Engineer: The target is a SLAP domain-containing protein: MQQLQFEASWQKSLSAKDRDLIETIFNETRYSGDFPVVFSSIREAINYKKDLLITVLVHNFSSSPLTFENIRLVYLNGQDVLADYTFTLPALIIPPYTSMPWTLIFPEGSYTAATSPLKGRLEIHD
The starting binder is a nanobody: QVKLEESGGGSVQAGGSLRLSCAASGHTSSIVYMGWFRQVPGKEREGVARIRTSDGETWYADSVRDRFTISQDNAKNTVYLQMNSLKLEDTAIYYCTLSQYGVRLRPSLFGVWGQGTQVTVSS

The two are predicted to dock like this:
């Protein structure tokens, strides 16, 4: 049975509103089809440093822990690549059959600036 | 759910050729990439080749580039691996698999796997 967990720093800072949103998305997306790793979109933003912040629910539908070491993540709208960056995320360790929210930070220069909200999806490429 | 079935394995002398087939059945509309891994007993699976089903874009491991060709028949939801100029080191169990992402080398990111087909290359 898929479980929802929050990394320690998320547990300390997460508002009730954001927790409700994440739980809603989890309940809608917690069932695997044929893929062991799936991202479900939660939020996108640009911070004061001009970084693109992509918040997703990361689903580990597999029987092994999921870690992120030297993983290329691409943010797309249709076939258009909006962001492309290689991540190592030592704090993100996702147990088997567990979903965890996370914010991926694409630094300035690694994404295409847009004047409207981005409505994309996150994918693993290599 | 998608089910994958490999065929075409067997024994061949070095320098020979084999053609592997992988037929997909079930809810195949979710397939974005299909491909092949191989495994020598006691070692981890290694990526061999993959194809993006929408436009036929291919990728090959360096060890098989120019010797192996991946192709598809979308009407039959089938991919093929033509293996030419086979070497002793090509001996392995070959597995068909699929992915929704553009991954090449990390077997943990691939979803459904076939049962495997043995390829044996002898001198």
Where do they meet?

Analyst: Mostly at the binder's CDR3, which covers target F35, V37, F39 and I124 and pairs its backbone with target I124 and D126. Numbering is sequential along each chain, not by an antibody scheme. All structures and outcomes here are computed, with no binding measurements behind them.

Engineer: What does L98I do in CDR3?

Analyst: Predicted affinity increases, and this becomes the working design. Both side chains rest against target F35, so the contacts don't explain the gain. Isoleucine branches closer to the backbone and may steady the loop's base.

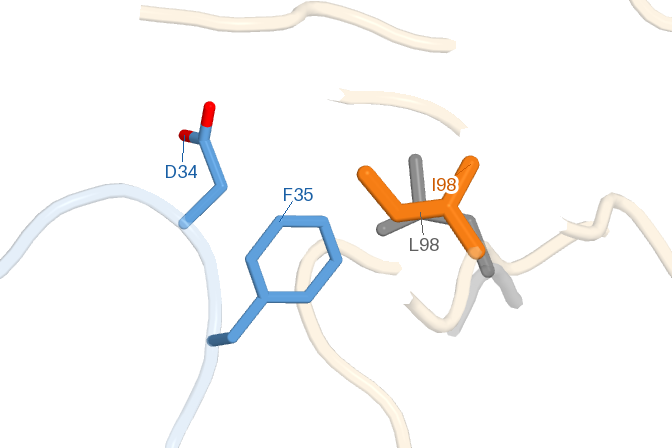
L98I beside target D34 and F35, with the old side chain gray, the new one orange and target residues blue. Each close-up shows one of several predicted models, with close polar atoms joined by dashes; a bond that most other predictions lack is treated as absent in the text.

Engineer: And G102D/V103G, further along the loop?

Analyst: Predicted affinity is about the same, so neither edit is kept. Binder D102 preserves the backbone pairing and adds packing against target H125, while G103 gives up contact with target I124. Target D126 loses a hydrogen bond from binder R104 but gains a salt bridge with binder R106. These changes may cancel out.

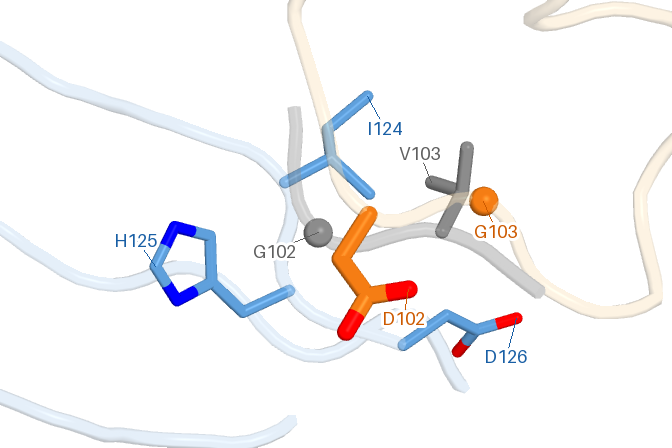
G102D/V103G with target I124, H125 and D126.

Engineer: How about R104Y/L109M?

Analyst: That pair is computed to be strongly unfavorable. In the working design, R104 hydrogen-bonds to target D126, and L109 lies against target V37 and I124. The variant cannot be placed reliably, and either CDR3 edit could be responsible.

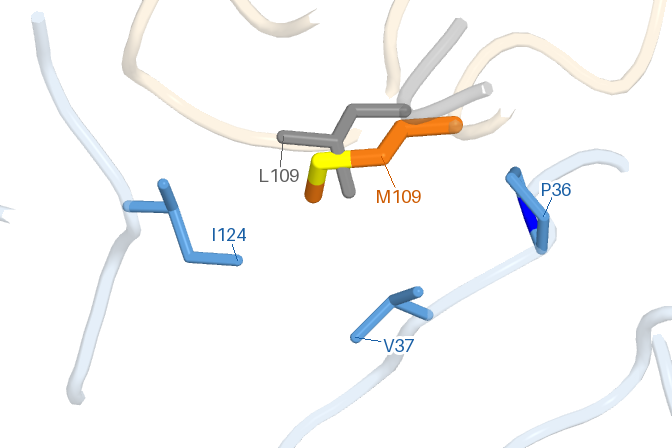
L109M overlaid on the earlier pose, near target P36, V37 and I124.

Engineer: What happens with V103G alone?

Analyst: Predicted affinity decreases sharply, leaving the binding mode uncertain. Glycine removes the side chain that meets target I124 and may loosen the loop. The same edit is tolerated alongside G102D, which suggests that the aspartate compensates.

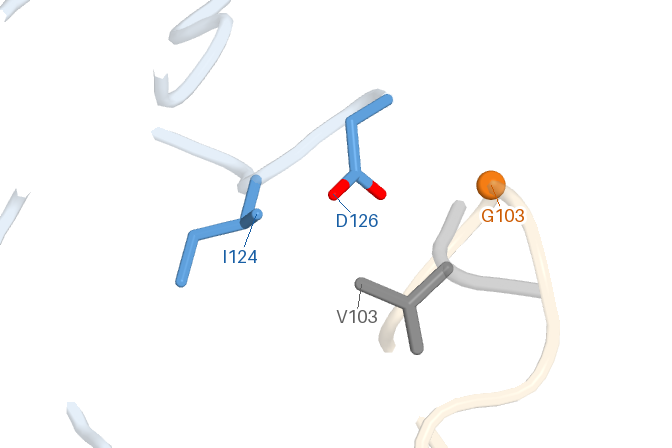
V103G with target I124 and D126.

Engineer: What about S30F/Y101R, spanning CDR1 and CDR3?

Analyst: It is computed to be highly unfavorable, with no dependable pose. Binder S30 touches target F35, while binder Y101 hydrogen-bonds to the backbone of target F39 and nestles among F39, E123 and I124. Extra bulk at the first site or charge in the partly hydrophobic second could be the cause.

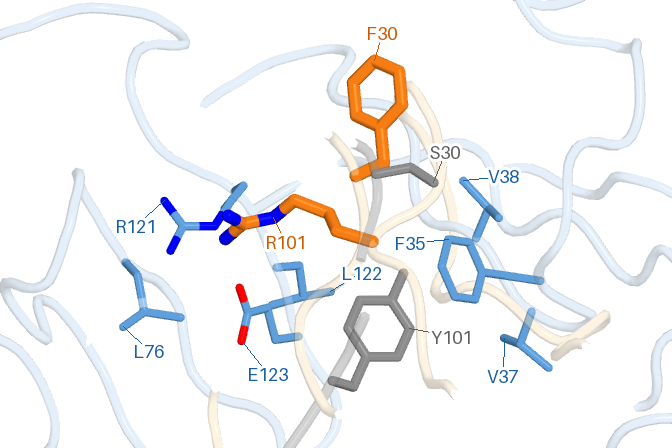
S30F/Y101R overlaid on the earlier pose, with target residues including F35, V37, R121 and E123.

Engineer: And R106F/V112P in CDR3?

Analyst: Predicted affinity decreases steeply, and the new contacts are unclear. Beforehand, binder R106 hydrogen-bonds to the backbone of target N70, and binder V112 pairs backbones with target D34. Phenylalanine's side chain cannot donate that bond, and proline lacks a backbone NH, so both are plausible causes.

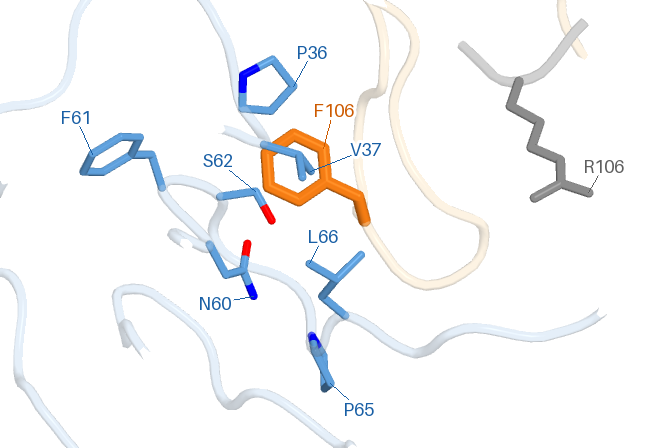
R106F overlaid on the earlier pose, with target residues including V37, F61 and L66.

Engineer: What does the hydroxyl added by F110Y do?

Analyst: It is computed to be neutral, so the working design keeps F110. Either ring at this CDR3 position only grazes target P36. Elsewhere, binder Y101 gains contact with target V37, and binder R106 loses its bond to target N70.

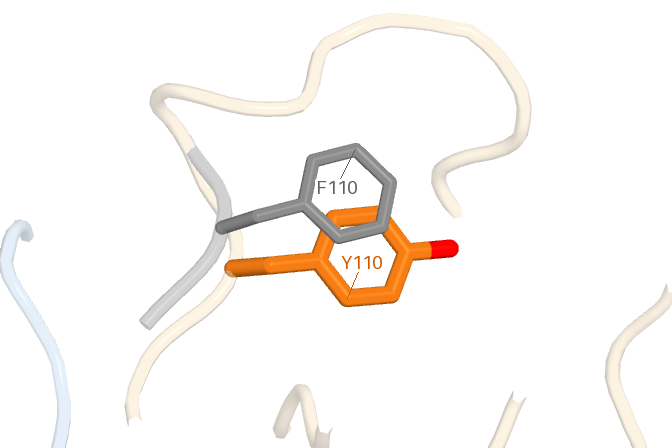
F110Y, with no target residue close enough to draw.

Engineer: How does V103I/R104S fare?

Analyst: There is a large decrease in predicted affinity, and no trustworthy placement. The original residues hold target I124 and D126, respectively. Isoleucine may crowd the former, or serine may be too short to reach the latter, but this trial cannot separate them.

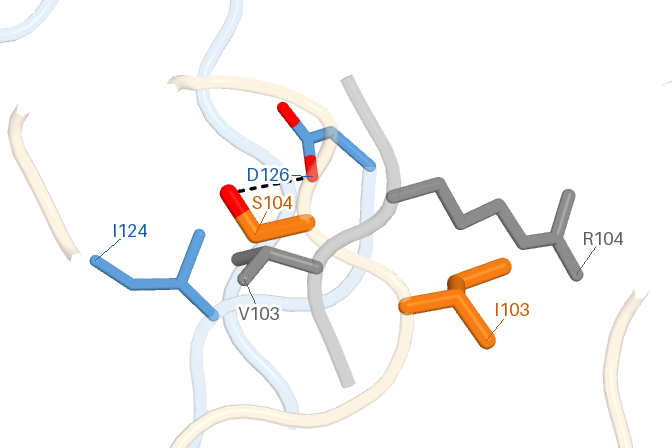
V103I/R104S with target I124 and D126.

Engineer: What about Y33F/G111S?

Analyst: The pair is computed to be very unfavorable, and its pose is unresolved. The old contacts explain little: Y33 in CDR1 has no consistent partner, and G111 in CDR3 only skims target D34, F35 and P36. The loops may need that hydroxyl or glycine's flexibility to take their shape.

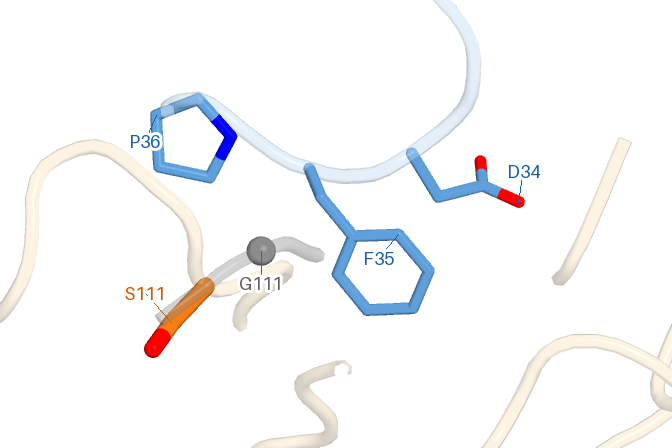
G111S overlaid on the earlier pose, beside target D34, F35 and P36.

Engineer: And S99D, early in CDR3?

Analyst: Predicted affinity decreases greatly, with no clear binding mode. Serine hardly reaches target F35, so lost contact is an unlikely explanation. A larger, charged side chain may disturb the loop itself.

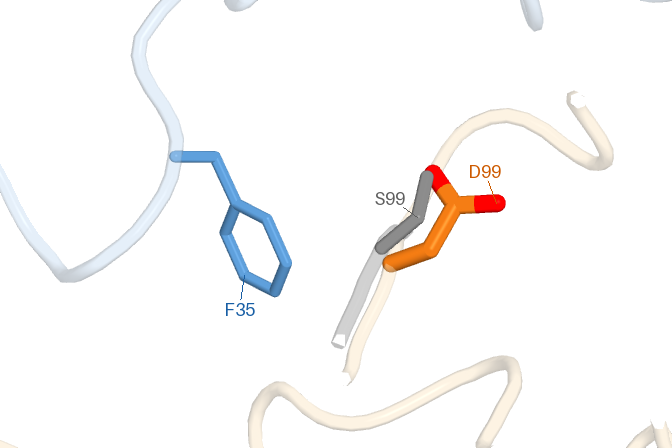
S99D near target F35.

Engineer: What does Y101I do?

Analyst: It is computed to be unfavorable, though less severely. Isoleucine contacts target V37 and I124 but loses tyrosine's packing and hydrogen bond at target F39. Binder G102, V103 and R106 also lose contacts, while CDR1 gains some with target E123 and D126. A ring that can hydrogen-bond may seat CDR3 better. The working design still carries only L98I.

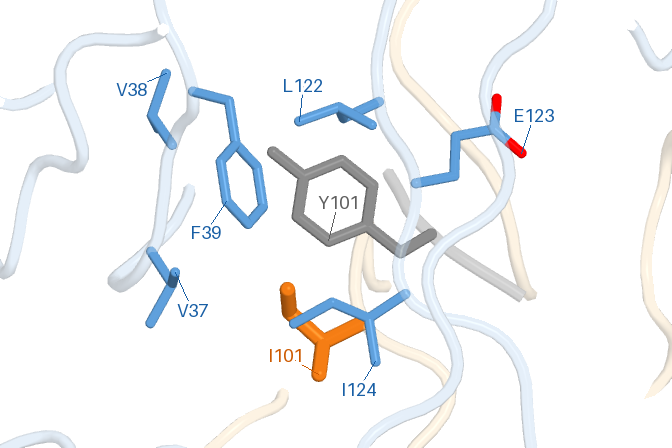
Y101I with target residues including V37, F39, E123 and I124.

Engineer: How about its neighbor, Q100R?

Analyst: Predicted affinity increases, and the edit joins the working design. Glutamine lies against target F35 and hydrogen-bonds to the backbone of target V37. Arginine gives up that bond but spans target F35 and V38, so its longer side chain may help through packing. No salt bridge appears.

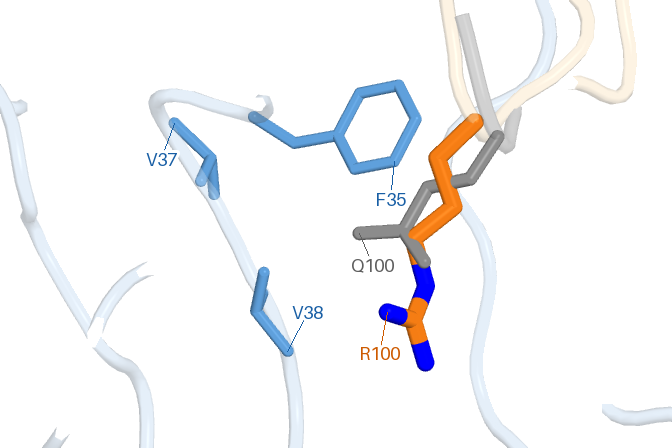
Q100R with target F35, V37 and V38.

Engineer: And I98F/V112H, at the two ends of CDR3?

Analyst: This is computed to be strongly unfavorable, and the complex is too uncertain to interpret. Binder I98 and V112 ordinarily sit against target F35 and D34. Rings may fit poorly where these compact, branched residues do, although neither edit is isolated.

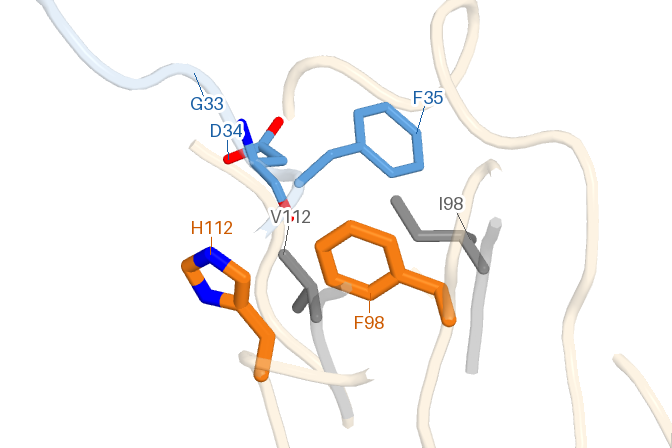
I98F/V112H with target G33, D34 and F35.

Engineer: What comes of Y101H/L109W?

Analyst: The pair is computed to be favorable, and both edits are carried forward. Binder H101 still contacts target F39 and I124, but its hydrogen bonding moves from the backbone of F39 to that of V37 and I124. Binder W109 retains leucine's contacts with target V37 and I124 and extends to L66, covering more hydrophobic surface.

Binder S30 also gains contact with target F35, and binder Y33 hydrogen-bonds to target E123. In exchange, binder G102 loses its bond to target D126, and binder R106 lets go of target N70 and I71. Neither edit can take sole credit.

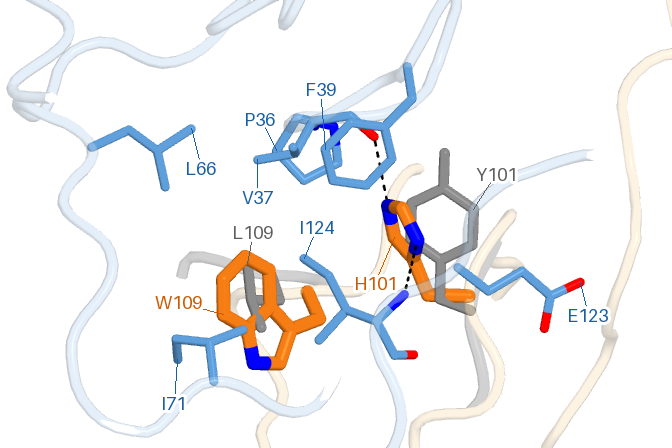
Y101H/L109W with target residues including V37, F39, L66 and I124.

Engineer: What does G102D do alone in this background?

Analyst: Predicted affinity is essentially unchanged, so glycine stays. Aspartate keeps the backbone bond to target I124, trades one with E123 for one with D126, and touches H125. Binder V112 loses its backbone bond to target D34, perhaps offsetting any gain.

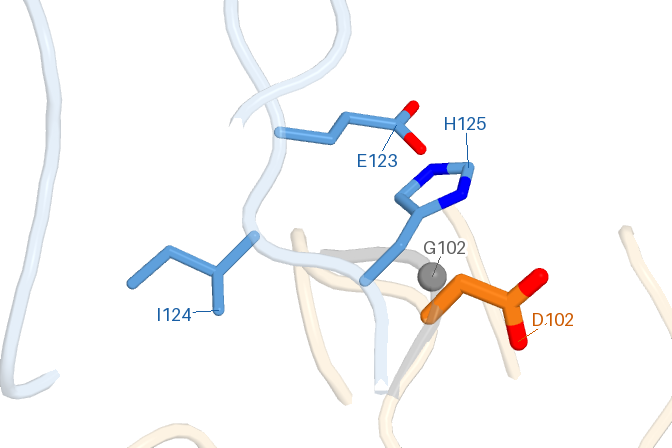
G102D with target E123, I124 and H125.

Engineer: And S99L?

Analyst: Predicted affinity decreases sharply, and no reliable pose emerges. Serine's glancing contact with target F35 doesn't account for that. Since both charged aspartate and hydrophobic leucine fare badly, the loop probably depends on serine's small size or its hydroxyl.

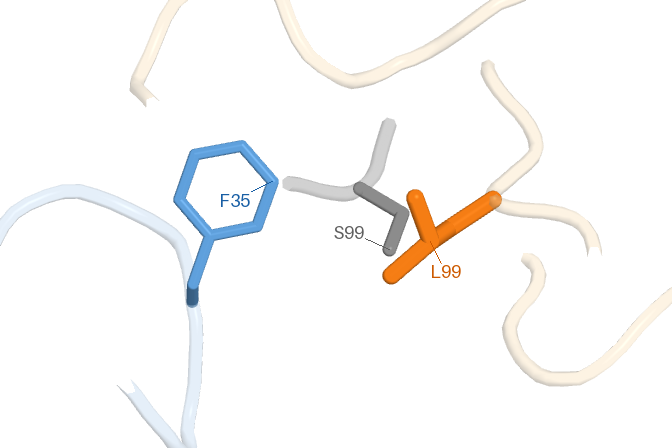
S99L near target F35.

Engineer: How does F110Y fare now that it neighbors W109?

Analyst: Again it is computed to be neutral and is not kept. Both rings merely brush target P36, and the hydroxyl finds no partner on the target.

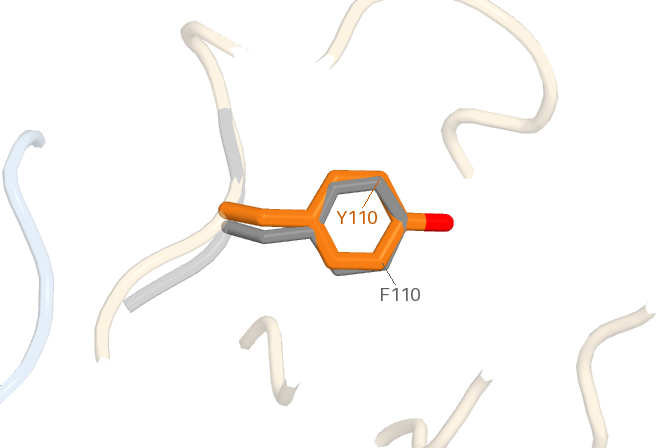
F110Y, with no target residue within drawing range.

Engineer: Which design comes out best overall?

Analyst: The one carrying L98I/Q100R/Y101H/L109W, with a confidently modelled interface and predicted affinity far above the start: QVKLEESGGGSVQAGGSLRLSCAASGHTSSIVYMGWFRQVPGKEREGVARIRTSDGETWYADSVRDRFTISQDNAKNTVYLQMNSLKLEDTAIYYCTISRHGVRLRPSWFGVWGQGTQVTVSS

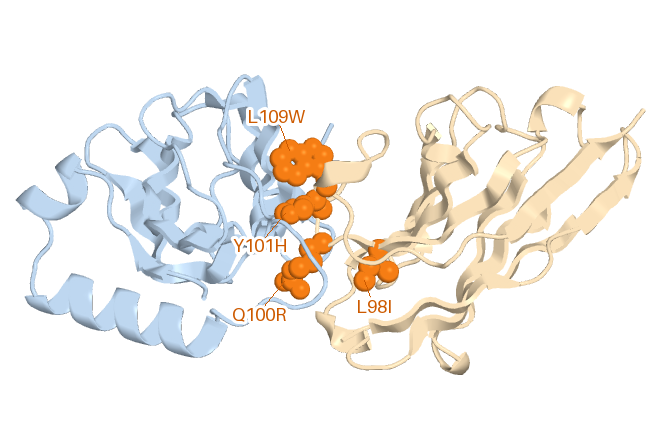
The final complex, with the target pale blue, the binder pale orange and the side chains of L98I/Q100R/Y101H/L109W as orange spheres.

Engineer: So what does this target want from a binder?

Analyst: The predictions favor a CDR3 that covers hydrophobic side chains while hydrogen-bonding to exposed backbone. Against target F35, that means branched I98 and long R100. Across target V37, F39, L66 and I124, it means a hydrogen-bonding ring at binder position 101 together with a large aromatic at 109. Binder G102, V103 and R104 supply backbone bonds and packing along target E123 to D126, while binder V2 and V112 hold target D34.

In the binder, the predictions argue against enlarging S99, putting isoleucine at 101, or reducing V103 to glycine on its own. Paired edits also suggest caution, less conclusively, about replacing R104 or G111, putting arginine at 101, or introducing rings at 98 and 112.